A helical minibinder against a LexA repressor DNA-binding domain

An arginine stands out at this site, a long, positively charged side chain on a helix rich in leucine and alanine. The target is a LexA repressor DNA-binding domain-containing protein from the FCB group of bacteria. All structures and binding effects described here were predicted by computation, not measured at the bench.

Target sequence: MATTLSEDEKTILRYMIDLEDRGSEWPPARRIVTGTAIGSLRVEALLSTLALRGFVAAHPNLDEDPRYSVTSSGRQTLFKGGS

Starting binder sequence: QEEEEEEEKERRLQFLLRRIEKHIKILAKIIKNNDDDGDDDDEEEEEDYKEVYLLFKKTYDALKIMLERMRRRRAAAA

Predicted starting complex, target first:
């Protein structure tokens, strides 16, 4: 059935999509924290949830500071109101 | 081709599992320290830590199940 996104999840996805549409590199969590003003541990938890659900992809990095991209499913769920 | 995509997905999920476990340990320590110190500067923030902890635990448990299913399917196909 339809997948529901919290307001914080929507804020994160919109911010990430805006960065990608502007041609920016995929952000690490700390950039998302700065850009959304959501608490750092909450951002990490929500990114993990979004990644599990297939809406975000976590890309490992050499220094264990992963970068995150939005999947096509993530874009679809945001624009369809989470259905 | 699908086997390679499945293996990459499994690697990404294993990476995610390790990150979640790290954060669960951090949050458990924060919550325990707040209980011991009686720090009440921001009880709403303490409630947020517990809420975030539950989010991580829920995600961790679901991810463990998903990874176990992926391992069983691969073993059955071998």
């Amino acid at each position: 059935m339809a997948t529901t996104l919290s307001e914080d999840e929507k804020t994160i996805l919109r911010y990430m999509i805006d960065l990608e549409d502007r041609g920016s590199e995929w952000p690490p969590a700390r950039r998302i924290v700065t850009g959304t003003a959501i608490g750092s541990l909450r951002v990490e938890a929500l990114l993990s949830t979004l990644a599990l659900r297939g809406f975000v992809a976590a890309h490992p990095n050499l220094d264990e500071d992963p970068r995150y991209s939005v999947t096509s499913s993530g874009r679809q769920t945001l624009f369809k109101g989470g259905s | 081709q699908e086997e390679e995509e499945e293996e990459e997905k499994e690697r990404r999920l294993q990476f995610l599992l390790r990150r979640i476990e790290k954060h669960i340990k951090i949050l458990a320590k924060i919550i325990k320290n707040n209980d011991d110190d009686g720090d009440d500067d921001d009880e709403e923030e303490e409630e947020d830590y517990k809420e975030v902890y539950l989010l991580f635990k829920k995600t961790y448990d679901a991810l463990k199940i998903m990874l176990e299913r992926m391992r069983r399917r691969r073993a059955a196909a071998a």

That arginine, Arg42, formed salt bridges with the binder's Asp48 and Glu51. The binder's two helices covered the target helix from Leu41 to Leu52, and the first also reached the target's Pro60 and Pro66. All substitutions were in the binder, and each mutant was compared with its parent, the best design so far.

1. Leucine 27 to tyrosine, glutamate 51 to aspartate and phenylalanine 56 to isoleucine sharply decreased predicted affinity. No reliable pose emerged. The shorter aspartate may have reached target Arg42 poorly, while isoleucine may not have replaced the ring's cover of target Glu44 and Ala45.

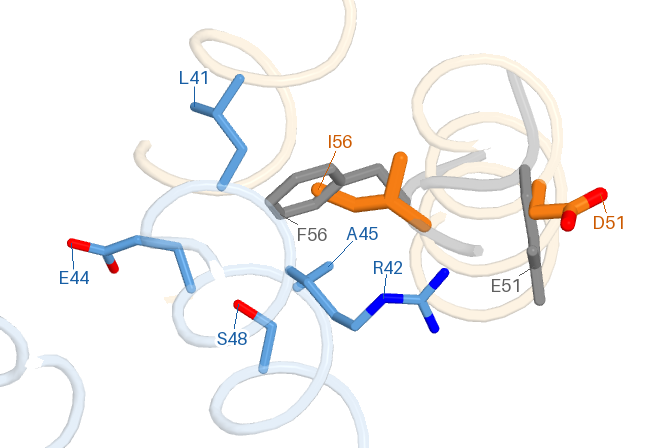
Phenylalanine 56 to isoleucine and glutamate 51 to aspartate near target Arg42, Glu44 and Ala45, with old side chains gray, new ones orange and target residues blue. Each close-up shows one of several predicted models, with close polar atoms joined by dashes; a bond that most other predictions lack is treated as absent in the text.

2. Arginine 19 to histidine, aspartate 48 to glutamate, valine 52 to leucine and leucine 63 to alanine came out ahead in the prediction. His19 traded a salt bridge with target Glu44 for hydrogen bonds to target Glu44 and Tyr68. The binder's Glu48 and Leu52 kept their predecessors' contacts, and as Ala63 largely withdrew from target Leu52, binder Leu16 gained contact there. No single substitution could be credited, but this mutant became the parent.

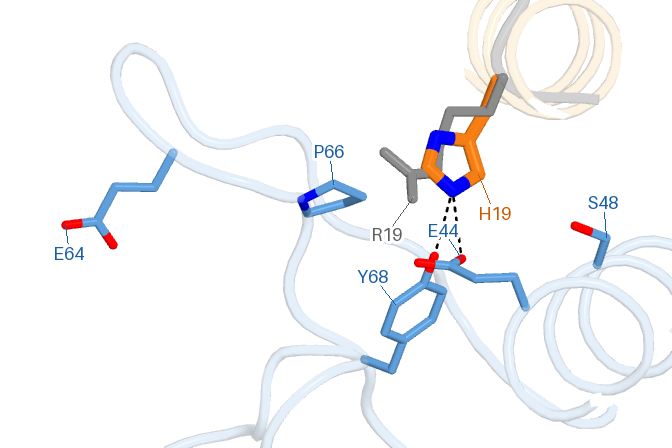
Arginine 19 to histidine with target Glu44, Pro66 and Tyr68.

3. Arginine 12 to tyrosine, phenylalanine 15 to glycine, leucine 27 to methionine and alanine 63 to lysine were predicted to destabilize the complex severely. The pose was uncertain. Glycine removed the ring that had rested on target Pro60 and Pro66, and may also have loosened the helix.

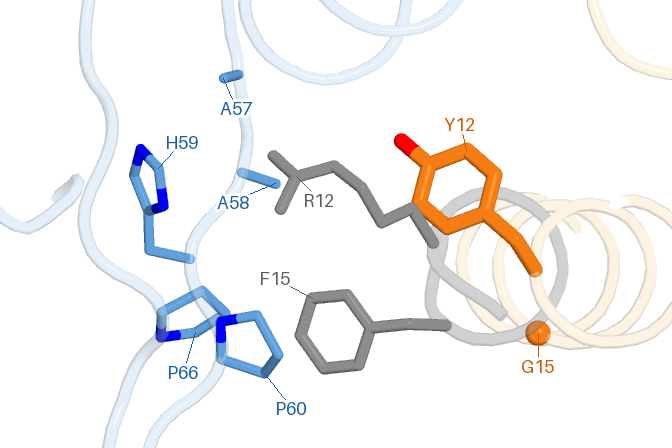
Arginine 12 to tyrosine and phenylalanine 15 to glycine near target Ala58, Pro60 and Pro66.

4. Arginine 12 to glutamine, histidine 23 to tyrosine and asparagine 33 to aspartate left predicted affinity essentially unchanged. Gln12 preserved a hydrogen bond to target Ala58's backbone, and Asp33 made no lasting contact. Tyr23 added a hydrogen bond to target Glu44 and reached target Leu41, but binder Leu27 lost its packing there, perhaps cancelling the gain. The parent stayed.

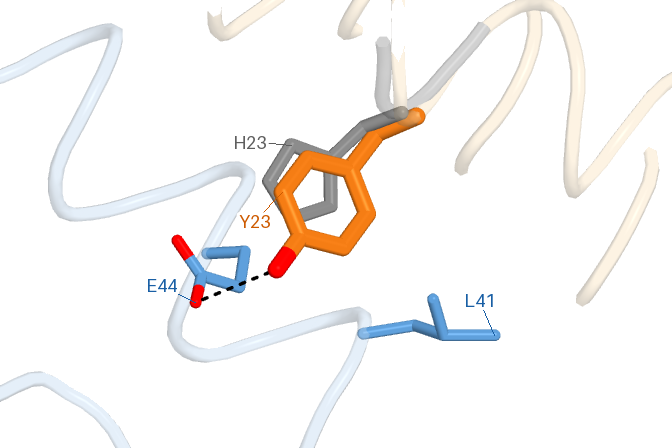
Histidine 23 to tyrosine beside target Leu41 and Glu44.

5. Isoleucine 20 to threonine, isoleucine 26 to lysine, leucine 55 to methionine and methionine 66 to arginine came out about level in the prediction. Met55 extended to target Leu46, and Arg66 hydrogen-bonded to target Leu52's backbone. Reduced packing on target Ser48 and Leu41 may have offset these additions, and none was kept.

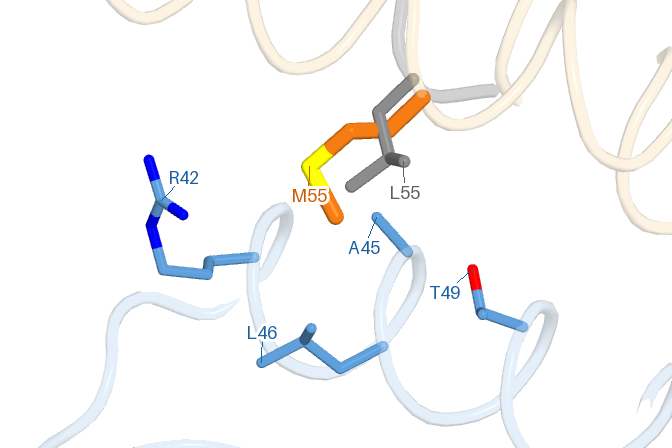
Leucine 55 to methionine over target Ala45 and Leu46.

6. Predicted affinity decreased with arginine 12 to lysine, phenylalanine 15 to isoleucine, isoleucine 20 to threonine and isoleucine 30 to methionine. Lys12 lost the bond to target Ala58, and Ile15 reached target Pro60 but not Pro66. Met30's new packing on target Leu41 apparently did not compensate.

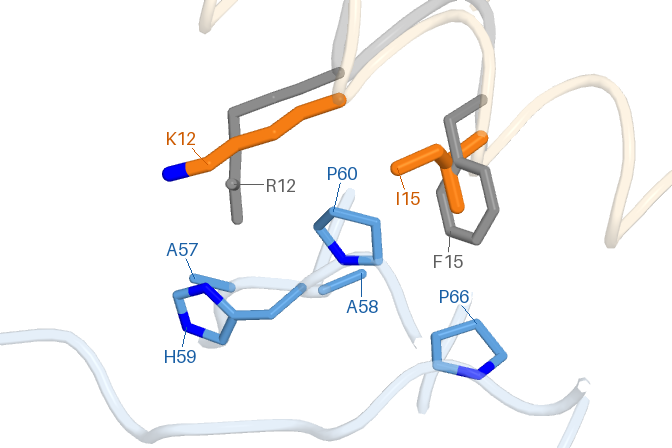
Phenylalanine 15 to isoleucine and arginine 12 to lysine near target Ala58, Pro60 and Pro66.

7. Arginine 12 to leucine, phenylalanine 15 to lysine and lysine 22 to tyrosine came out behind in the prediction. Both Leu12 and Lys15 lay against target Pro60, but the contacts with target Ala58's backbone and Pro66 disappeared. As in mutant 6, His19 also lost its bond to target Tyr68. A flat aromatic ring probably suited the prolines better.

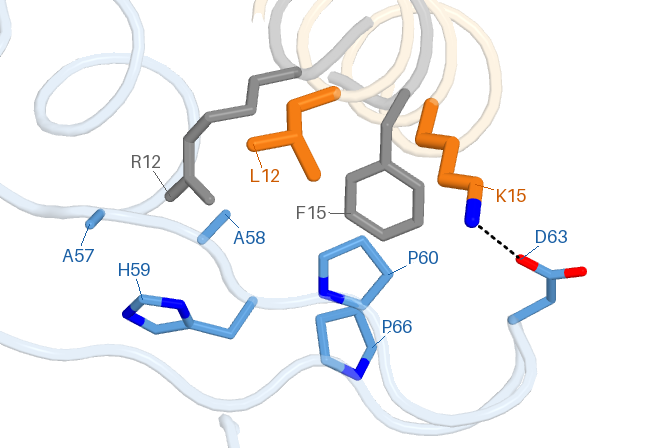
Phenylalanine 15 to lysine and arginine 12 to leucine near target Ala58, Pro60 and Pro66.

8. Leucine 13 to tyrosine, alanine 62 to glycine and alanine 63 to serine were predicted to destabilize the complex. Tyr13 gained packing on target Leu52 while binder Met66 lost it. Glycine and serine favor helices less than alanine, which may have added a cost.

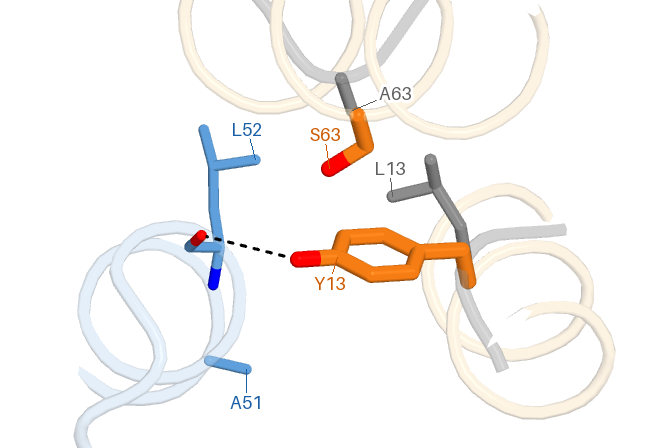
Leucine 13 to tyrosine and alanine 63 to serine around target Ala51 and Leu52.

9. Histidine 19 to methionine, isoleucine 26 to phenylalanine, leucine 52 to aspartate and leucine 55 to threonine greatly decreased predicted affinity. Met19 lacked histidine's hydrogen bonds, and Thr55 left target Ala45. Asp52 gave up hydrophobic packing for a salt bridge with target Arg42, but binder Glu48 lost its own, so the new acid seemed merely to displace another.

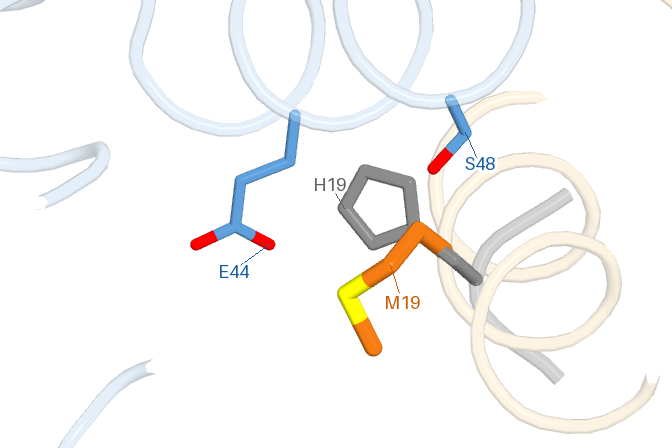
Histidine 19 to methionine near target Glu44 and Ser48, with the old binder overlaid on the new pose.

10. Leucine 13 to tyrosine, leucine 16 to phenylalanine, glutamate 51 to leucine and leucine 52 to glutamate fell far behind in the prediction. No dependable pose was found. Plausible causes included crowding near target Ala51, the loss of an acid paired with target Arg42, and a charge where leucine had covered target Leu41.

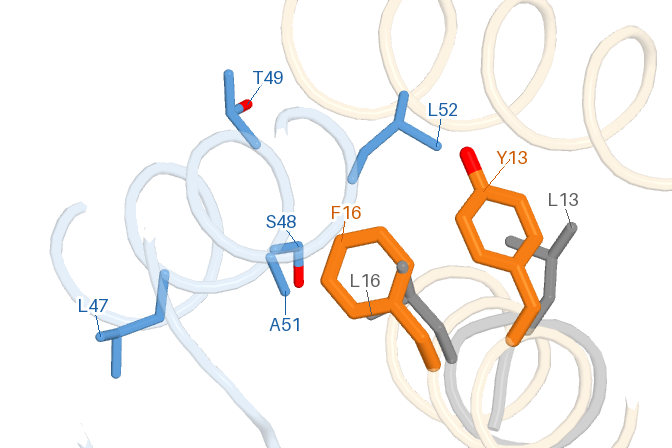
Leucine 16 to phenylalanine and leucine 13 to tyrosine near target Ser48, Ala51 and Leu52, with the mutant overlaid on the parent's pose.

11. Arginine 12 to glutamine, arginine 18 to proline and histidine 23 to tyrosine increased predicted affinity. Gln12 kept the backbone bond and packed against target Ala57 and Ala58, Tyr23 behaved as in mutant 4, and binder Lys9 gained a bond to target Leu52's backbone. His19 lost target Pro66 and Tyr68. Since Gln12 and Tyr23 had brought no gain in mutant 4, Pro18 may have helped by adjusting the helix, although it made no steady target contact and proline usually disrupts helices. This mutant became the parent.

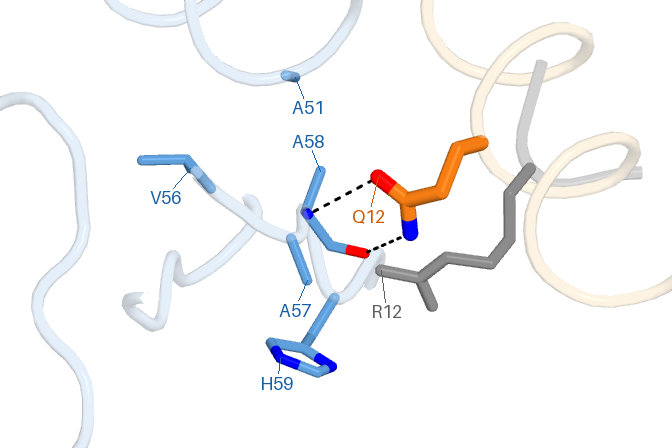
Arginine 12 to glutamine beside target Ala57 and Ala58.

12. Leucine 55 to methionine, threonine 59 to valine and alanine 62 to glycine decreased predicted affinity. Valine, similar to threonine in shape, kept the packing but had no hydroxyl to bond with target Thr49. Binder Leu16 also lost its packing on target Ser48 and Leu52.

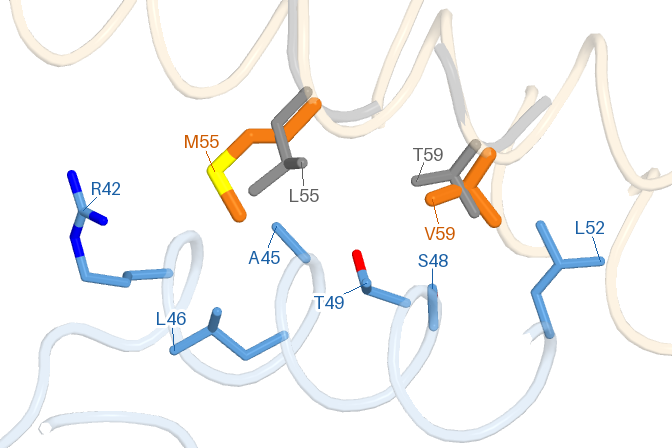
Threonine 59 to valine and leucine 55 to methionine along target Ala45, Leu46 and Thr49.

13. Leucine 27 to alanine, leucine 55 to methionine and threonine 59 to valine were predicted to destabilize the complex. The bond to target Thr49 vanished again, as did Leu16's packing on target Leu52. With Ala62 intact here and Met55 tolerated in mutant 5, valine was the likeliest shared cause.

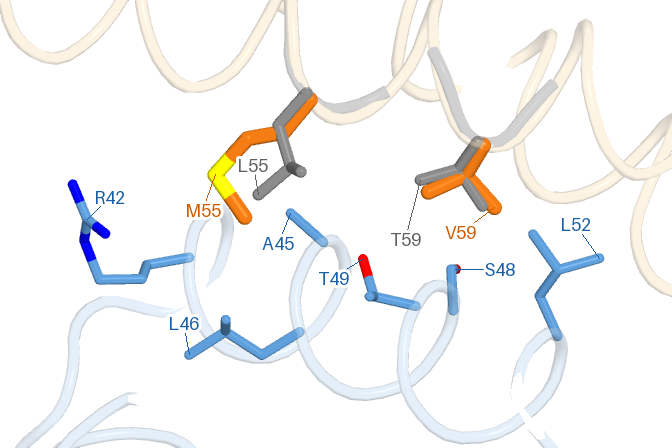
Threonine 59 to valine and leucine 55 to methionine near target Leu46, Thr49 and Leu52.

14. Predicted affinity dropped steeply with lysine 9 to arginine, glutamate 48 to phenylalanine, threonine 59 to valine and alanine 62 to glycine. Arg9 bonded to the backbone of target Ala51 and Leu52, but Phe48 made no stable contact. Losing its salt bridge to target Arg42 probably explained the larger fall than in mutant 12.

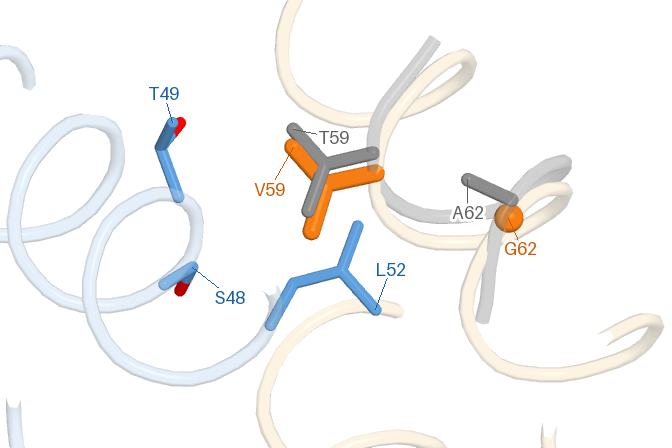
Threonine 59 to valine and alanine 62 to glycine facing target Ser48, Thr49 and Leu52.

15. Leucine 13 to tyrosine, leucine 27 to alanine and aspartate 41 to serine, in the binder's loop, came out behind in the prediction. Tyr13 settled on target Leu52, while the binder's Lys9, Leu16 and Met66 lost their contacts with it, suggesting that the ring crowded them out.

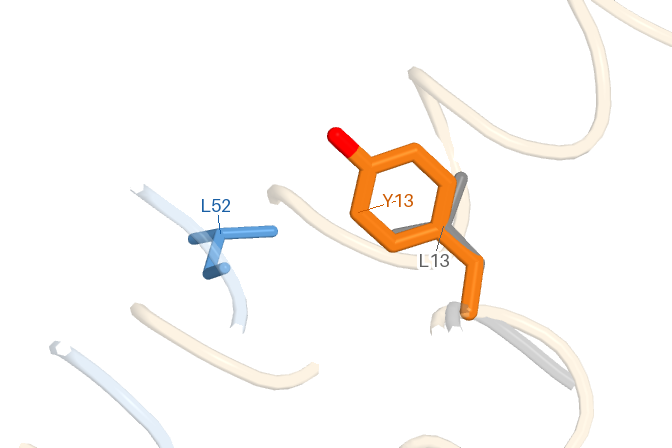
Leucine 13 to tyrosine at target Leu52.

16. Leucine 13 to phenylalanine, leucine 27 to methionine and glutamate 51 to glutamine were predicted to destabilize the complex strongly. Phe13 and Met27 gained packing on target Leu52 and Leu41, respectively, but Lys9 lost its backbone bond. Uncharged Gln51 no longer held target Arg42, probably the main cost.

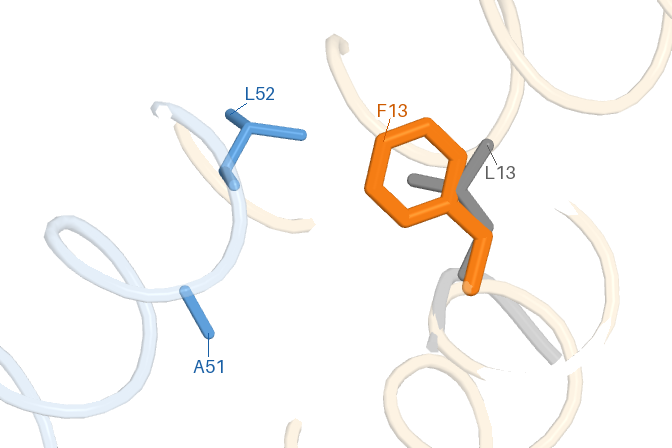
Leucine 13 to phenylalanine beside target Ala51 and Leu52.

17. Glutamate 2 to arginine, lysine 9 to phenylalanine, threonine 59 to valine and alanine 62 to glycine decreased predicted affinity. Arg2 stayed off the interface, and Phe9 only grazed the target, losing lysine's backbone bond. The losses at target Thr49 and binder Leu16 repeated those of mutant 12.

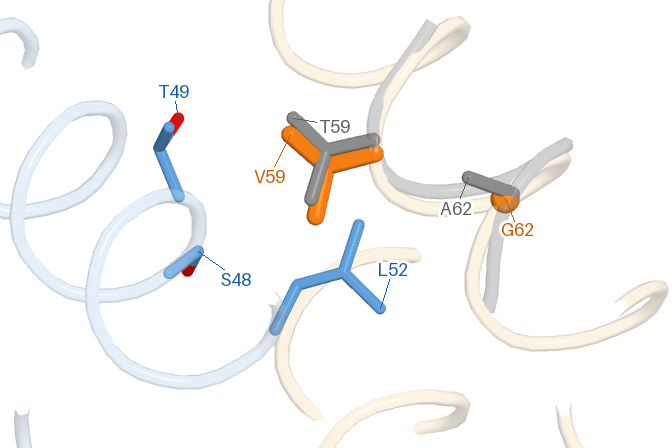
Threonine 59 to valine and alanine 62 to glycine near target Thr49 and Leu52.

The best design overall was mutant 11, which also carried mutant 2's substitutions. It came out ahead of the starting binder in the prediction, with a confidently modelled interface.

Final binder sequence: QEEEEEEEKERQLQFLLPHIEKYIKILAKIIKNNDDDGDDDDEEEEEEYKELYLLFKKTYDAAKIMLERMRRRRAAAA

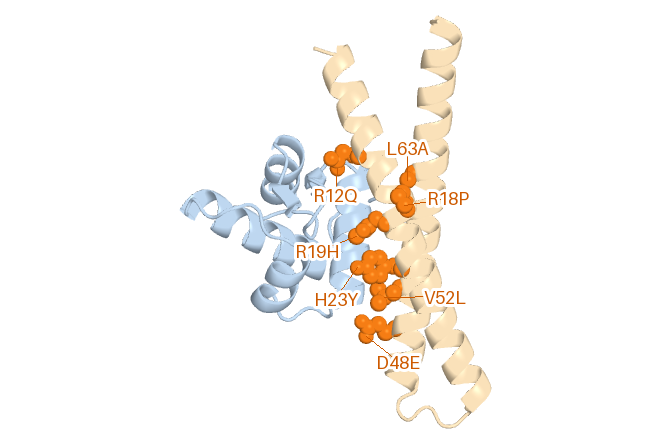
The final complex, with the target pale blue, the binder pale orange and side chains that differ from the start as orange spheres.

The predictions favored acids at binder positions 48 and 51 for target Arg42; every mutant that replaced Glu51 fell far behind. They favored hydrophobic cover of the target helix by the binder's Leu16, Leu52, Leu55 and Phe56, and an aromatic Phe15 against the target's prolines. The preferred polar contacts ran from binder Thr59 to target Thr49, from His19 and Tyr23 to target Glu44, and from Lys9 and Gln12 to the target's backbone. They disfavored aromatic rings at binder position 13, acids at 52, valine at 59 and glycine at 62. Because substitutions always came in groups, each of these preferences remained an inference.